# Point mutations in a minibinder against an anti-sigma factor antagonist

Target, an anti-sigma factor antagonist: MLLPQLTVYRHDRRNRALITLSGEIDLDSAPLLCASLERCLRDGIHTIDVDLTSVRFCDCSGLNVFLRAAQQTTVAGGAVRLHHPPPVLARLLDLTGCGFLLLGPPSGPLPSPPGDAPAAPAPAAPHGSVPSASVLSGDVR

Starting minibinder: SSEEDEKEEENIEEFLEFLKKPPGGGLHSERGREAARLMLEPGIKKRPEKREFYEKIFDRVMSEQ

This is the structural model for those sequences.
């Protein structure tokens, strides 16, 4: 198939991860996002910042993933924070009272990986190991 | 397809059930209706013919508080 609907990039700094998302979060792509966030927890990272600047679409499938991740990180003593949510999502979180849970002030300007992140170092060129699925989240070993 | 509808309904219900409990605030009345519109808006944009499907689910779950 062509490109995936959602691209997930992860940049770790100390005990925090920045997850940068691009595209659309829906029923088909939400499992990729879920796996990426769960991977952070398995790696011992309890504070996760999610950059939604390039996200054009997010429905209940995506919202549920963020809420589950917030619950999981809270159990581990951390948090999930959403940055730059699309206006519709931001309004929804405010109306439902979930804004304080997911829309805190950033714990720092982590969402700008100026030279640290090879944010575009791997164009979607196929690897030599014949992957045919979206593996950018990297939950698979 | 009805399989996609079932999964979408489950996702909507899961989110709304979370919001009904503290600290989610337990939306009622005008705020709940606006939230439902905004939450369902992306899905409705994709499939406008399903607007009533999404809104019916929201109204049902939010009225059960």
């Amino acid at each position: 198939m062509l490109l995936p609907q959602l691209t997930v990039y992860r940049h770790d700094r100390r005990n925090r991860a920045l997850i940068t998302l691009s595209g659309e979060i829906d029923l088909d792509s939400a499992p990729l996002l879920c796996a990426s966030l769960e991977r952070c927890l398995r790696d011992g990272i309890h504070t996760i910042d999610v950059d939604l600047t390039s996200v054009r679409f997010c429905d209940c499938s995506g919202l549920n993933v963020f809420l589950r991740a917030a619950q999981q990180t809270t159990v581990a003593g951390g948090a999930v924070r959403l940055h730059h949510p699309p206006p519709v999502l931001a309004r929804l979180l405010d109306l439902t009272g979930c804004g304080f849970l997911l829309l805190g002030p950033p714990s720092g300007p982590l969402p700008s990986p100026p030279g640290d992140a090879p944010a575009a170092p791997a164009p979607a060129a196929p690897h030599g190991s014949v992957p045919s699925a979206s593996v950018l989240s990297g939950d698979v070993r | 397809s009805s399989e996609e509808d079932e999964k979408e309904e489950e996702n909507i219900e899961e989110f709304l059930e979370f919001l009904k409990k503290p600290p989610g605030g337990g939306l009622h009345s005008e705020r709940g209706r606006e939230a439902a519109r905004l939450m369902l808006e992306p899905g409705i944009k994709k499939r406008p013919e399903k607007r009533e499907f999404y809104e019916k689910i929201f109204d049902r779950v939010m009225s059960e508080q």

All structures and binding effects described here were computed, and none was measured.

## L19N

Replacing L19 in the binder's first helix with asparagine was predicted to weaken binding. The leucine had rested against target T96. The variant could not be placed reliably on the target, so its contacts were unknown, but a small polar amide may have been a poor substitute for nonpolar packing. The starting design remained the parent, the design on which the next mutation was made.

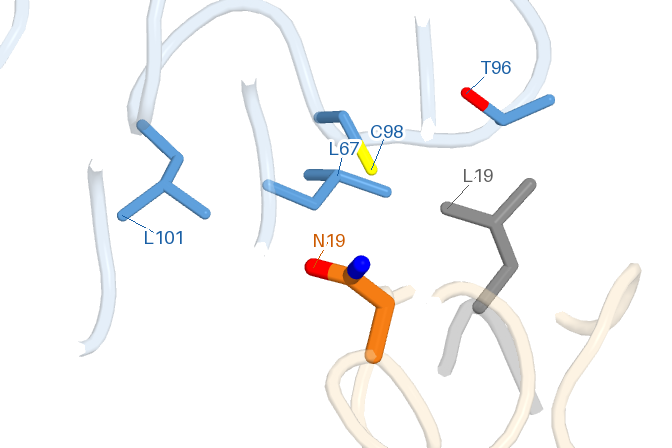
L19N laid onto the parent's pose, with the old side chain gray, the new one orange, and target L67, T96, C98 and L101 blue. In every panel, a dashed line is a polar contact in that particular model; the discussion ignores those that don't recur across predictions.

## L27K

Computed binding held about level when L27, in the binder's loop, became lysine. The leucine had also leaned on target T96, whereas the lysine found no lasting partner. Elsewhere, binder M39 reached target D59 and binder F15 left target L67. The leucine's contact seemed dispensable, but the mutation offered no advantage and was not kept.

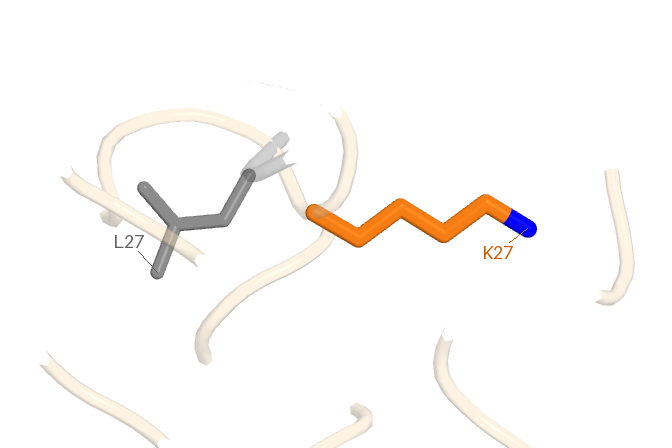
L27K, with the parent laid onto the variant's pose and no target residue near enough to draw.

## G43M

With G43M, in the binder's second helix, computed binding went up sharply. Glycine had made no steady contact, while methionine packed against target D59 and C60. Binder E8, F18 and M39 also picked up target L27, T96 and D59, respectively. In exchange, binder N11 lost its hydrogen bond to target S61, and binder F15 and L19 drew back from target L67 and T96.

The long, flexible side chain probably covered surface that glycine had left bare, and methionine also suits a helix better. This variant became the parent.

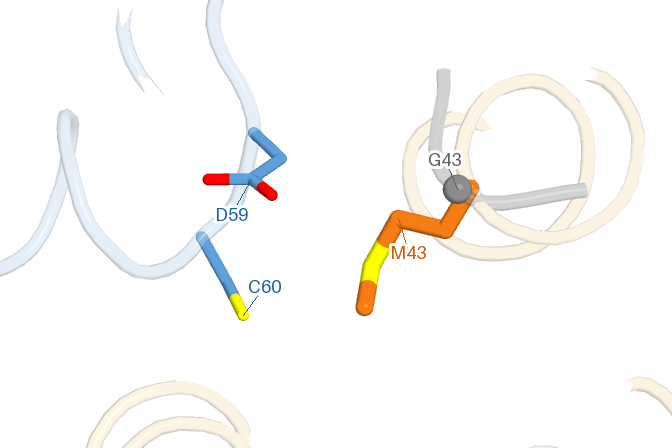
G43M beside target D59 and C60.

## A35I

The mutation A35I, also in the second helix, was predicted to weaken binding greatly. Alanine had sat against target L95, and isoleucine reached both L95 and T96. Binder N11 regained its hydrogen bond to target S61, but binder F18 came off target T96 and binder P23 off target L101. A likely reading is that the branched side chain crowded a space suited to a methyl group, displacing other packing. The parent kept A35.

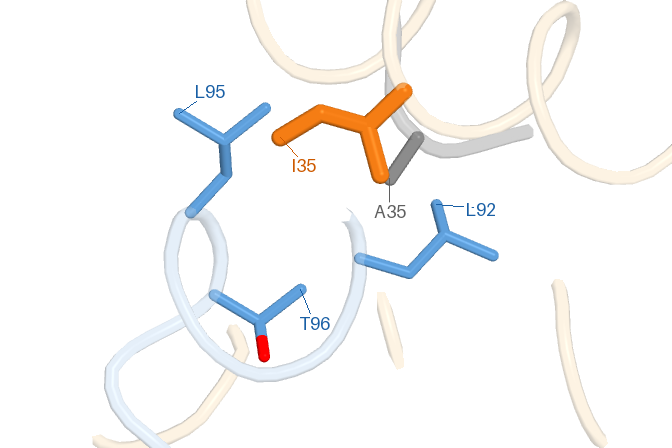
A35I with target L92, L95 and T96.

## G24F

Putting phenylalanine in place of G24 in the binder's loop sent computed binding down. Glycine had only grazed target G97, C98 and F100, while the ring lay against T96, G97 and C98. Binder N11 and L19 recovered their earlier contacts, but binder F18, P23 and M43 lost theirs with target T96, L101 and C60. Accommodating the ring may have shifted the binder, or the loop may have needed glycine's backbone freedom. The mutation was dropped.

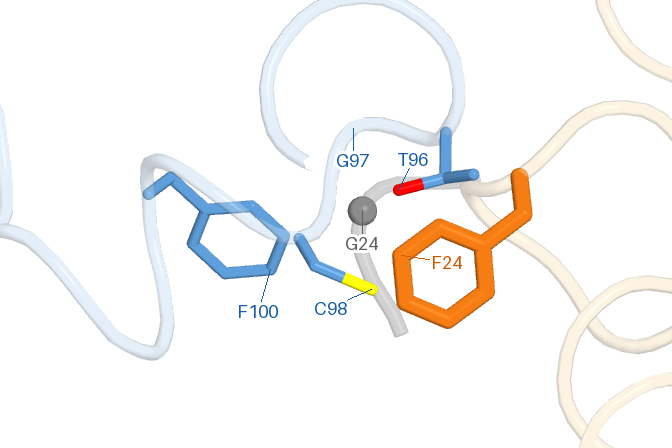
G24F near target T96, G97, C98 and F100, with the parent laid onto the variant's pose.

## I12M

In the binder's first helix, I12M left computed binding essentially unchanged. The parent's isoleucine only brushed target C60. Methionine packed against it more fully, while binder F18 lost touch with target T96. Either hydrophobic side chain appeared adequate beside the fairly nonpolar cysteine, and I12 stayed.

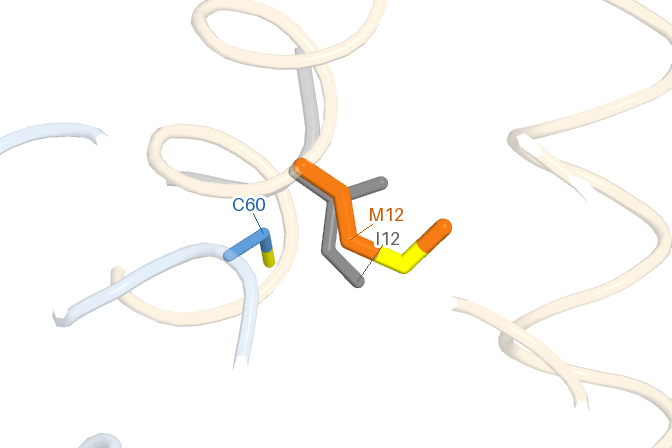
I12M next to target C60.

## N11L

Computed binding went down steeply when N11, in the binder's first helix, was changed to leucine. Both residues made a backbone hydrogen bond to target N64, and nothing else changed, so the contacts did not explain the loss. One possibility is that the polar surroundings of target S61 and N64 disfavored a side chain unable to form hydrogen bonds. Asparagine was retained.

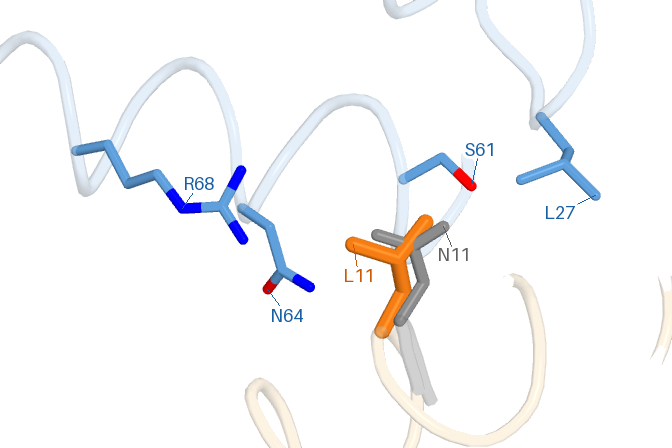
N11L among target L27, S61, N64 and R68.

## P22L

The loop mutation P22L was predicted to strengthen binding. Proline had made only glancing contact with target T96 and C98, whereas leucine settled onto T96. Binder N11 again packed against target S61 and hydrogen-bonded to it, although binder P23 lost target L101.

Leucine's longer reach plausibly let it meet the threonine's methyl group, and removing proline may also have let the loop adjust. The variant, carrying both G43M and P22L, became the parent.

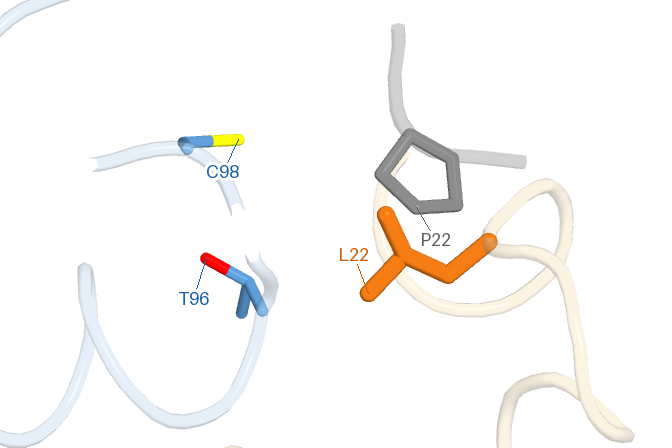
P22L alongside target T96 and C98.

## M39L

Exchanging M39 in the binder's second helix for leucine made little difference to computed binding. Methionine had touched target D59, C60, L63 and L92, and leucine kept all but L63. Several contacts along the first helix were reshuffled, with binder F15, for example, trading target L92 for L67. This largely nonpolar patch seemed to accept either of these similarly sized side chains. The parent was left as it was.

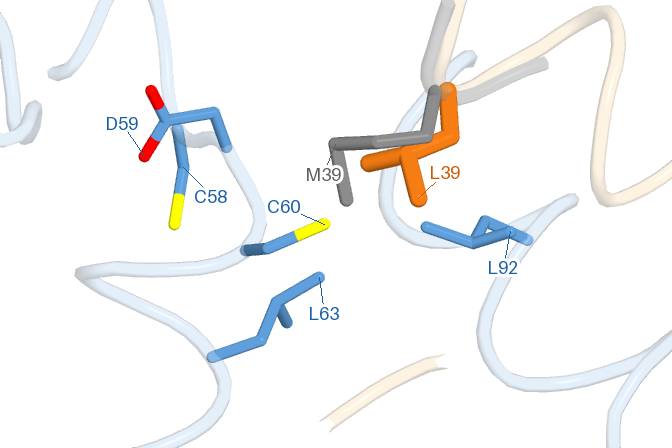
M39L with target C58, D59, C60, L63 and L92.

## L22Y

When the binder's loop residue L22 became tyrosine, computed binding went down. The ring lay against target C98 and F100 instead of T96. Binder F18 also lost target T96 and binder M43 lost target C60, although binder K7, F15 and L19 gained contacts. Taken with proline, this suggested a preference for a medium aliphatic side chain: proline hardly reached T96, and tyrosine was perhaps too bulky to sit there. L22 was carried forward.

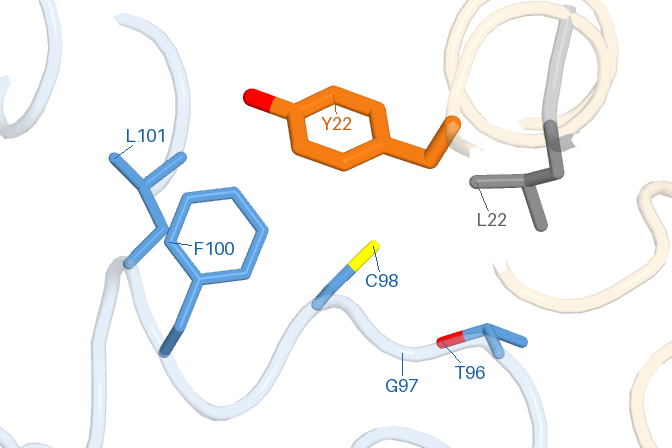
L22Y near target T96, G97, C98, F100 and L101.

## M43S

Shortening M43 to serine in the binder's second helix was predicted to weaken binding severely. Methionine's packing against target D59 and C60 gave way to faint contact with F57 and D59. Binder M39 lost target D59 too, and several contacts of the first helix shifted. Serine and glycine had now both fared far worse than methionine, which pointed to side-chain length and nonpolar surface as what mattered here. M43 stayed.

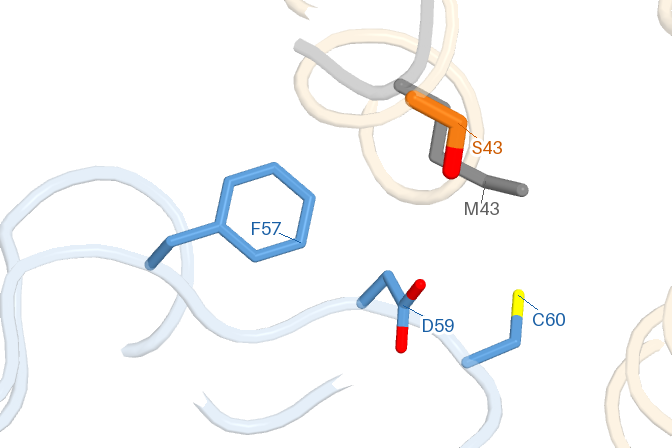
M43S beside target F57, D59 and C60.

## F15D

With F15D, in the binder's first helix, computed binding went far down. The phenyl ring had nestled among target C60, L63 and L92. No dependable bound arrangement emerged for the variant, so the aspartate's contacts could not be read. Presumably it both removed the ring's packing and brought a charge to a greasy surface, where shedding water is costly. The parent kept F15.

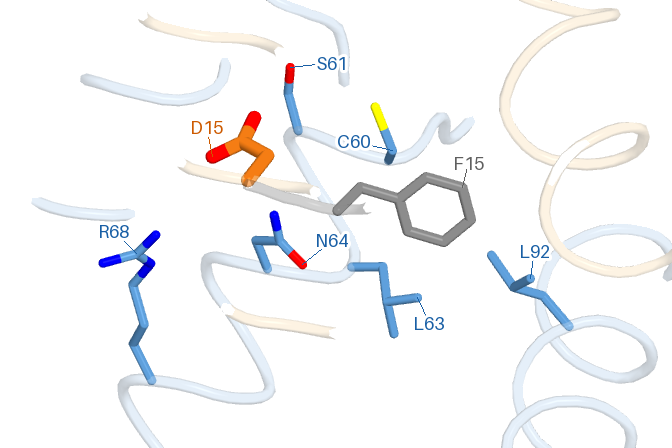
F15D with target C60, S61, L63, N64, R68 and L92.

## L19K

Lysine in place of L19, in the binder's first helix, was predicted to weaken binding by a wide margin. In this parent the leucine only skimmed target T96. Lysine packed against it, but binder F18 and L22 both lost that threonine, and binder F15 moved from target L92 to L67. Contacts gained by binder K7 and R31 evidently did not compensate.

Since asparagine had also fared poorly, L19 may have served mainly as hydrophobic support for the surrounding binder side chains. It was retained.

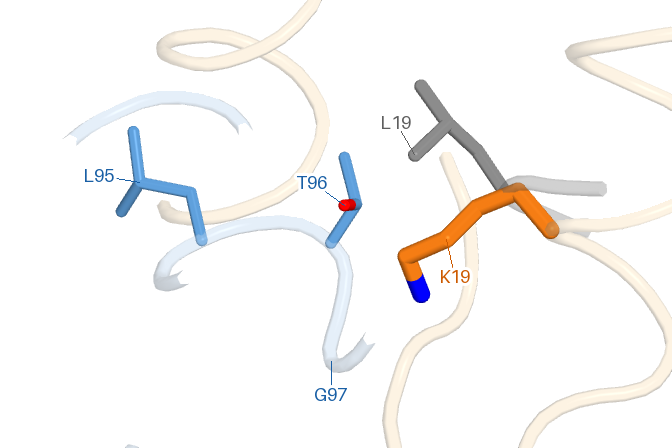
L19K near target L95, T96 and G97, with the parent laid onto the variant's pose.

## F15N

The first-helix mutation F15N drove computed binding down sharply. Asparagine touched target C60 and N64 but lacked the ring's contacts with L63 and L92, and binder N11 lost its hydrogen bond to target S61. Binder E4 and E8 no longer sat close to the like charges of target D28 and D59, yet any relief was outweighed. With a neutral amide faring badly as well as aspartate, the shared problem was probably loss of the large hydrophobic ring. The parent did not change.

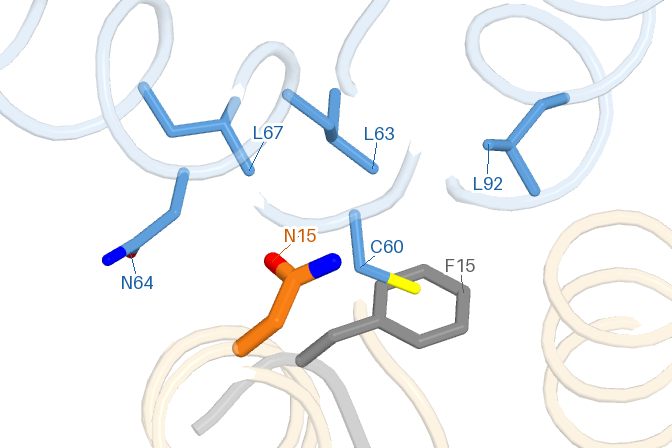
F15N among target C60, L63, N64, L67 and L92.

## P42A

Computed binding went up when P42, in the binder's second helix, became alanine. Proline had been in marginal contact with target F57 and V88, while alanine packed against V88. Binder R31 gained a hydrogen bond to the backbone of target D94, and binder F15 lost target L92.

Proline lacks the amide hydrogen that a helix uses, so alanine may have allowed a more regular helix while offering the valine a methyl group. P42A joined G43M and P22L in the parent.

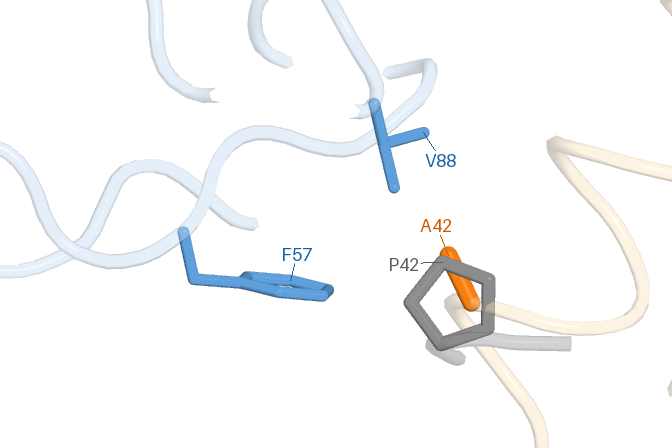
P42A next to target F57 and V88.

## F18I

Changing F18 in the binder's first helix to isoleucine was predicted to weaken binding. Phenylalanine had spanned target L67, T96 and C98, whereas isoleucine scarcely reached N64 and L67. Binder R31 also lost its hydrogen bond to the backbone of target L95, and binder A42 came away from target V88. Hydrophobic character alone was apparently insufficient without the ring's reach and flat shape. F18 was kept.

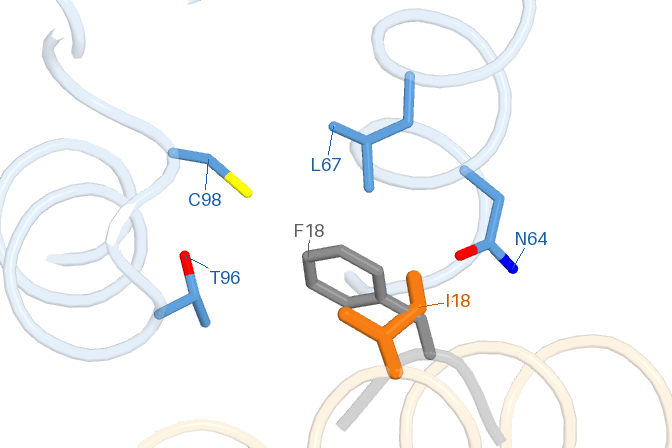
F18I with target N64, L67, T96 and C98.

## N11Q

Computed binding stayed about the same with N11Q in the binder's first helix. Glutamine preserved the packing against target S61 and the backbone hydrogen bond to target N64, and it swapped the side-chain hydrogen bond to S61 for one to N64. Set beside the large loss with leucine, this suggested that a polar amide mattered more than its exact partner. The mutation was not carried forward.

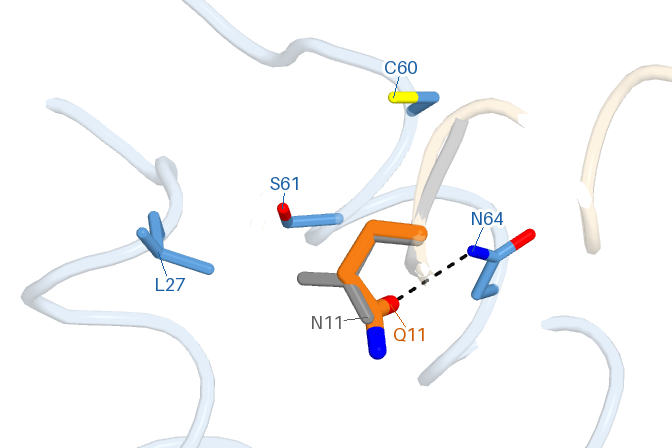
N11Q near target L27, C60, S61 and N64.

## The design with P22L, P42A and G43M

The best design overall combined these three mutations and was predicted to bind far more strongly than the start, with a confidently modelled interface.

Final minibinder: SSEEDEKEEENIEEFLEFLKKLPGGGLHSERGREAARLMLEAMIKKRPEKREFYEKIFDRVMSEQ

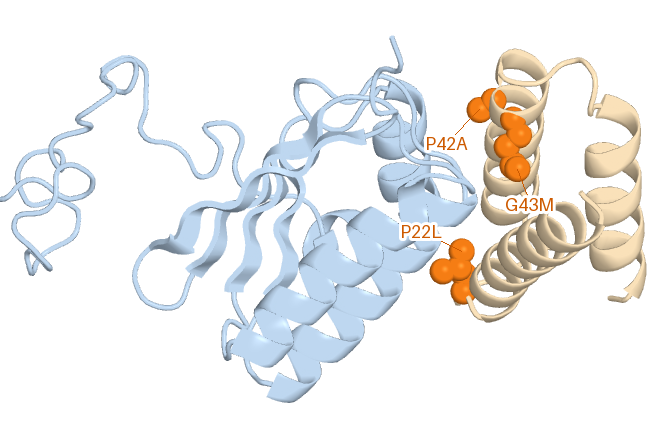
The whole final complex, with the target pale blue, the binder pale orange, and binder side chains L22, A42 and M43 as orange spheres.

## What this target wants from a binder

The predictions favored a broad hydrophobic face, with binder F15 against target C60 and L63 and binder F18 across target L67, T96 and C98. They also favored a long nonpolar side chain at binder position 43, over target D59 and C60, and a medium aliphatic one at 22, on target T96. Alanine was preferred at binder positions 35 and 42, facing target L95 and V88, while positions 12 and 39 each tolerated a similar hydrophobic residue.

Among the polar contacts, the predictions favored an amide at binder position 11, beside target S61 and N64. The final model also had salt bridges from binder E14 and K46 to target R68 and E24, and hydrogen bonds from binder R31 to the backbone of target D94 and L95, although no variant tested those binder residues.

The binder changes to avoid, by these predictions, were polar or charged residues at 15 and 19, very small ones at 43, leucine at 11, isoleucine at 18, proline at 22 or 42, and excess bulk at 22, 24 or 35. A mutation that gained contacts of its own often fared worse when other binder residues lost theirs.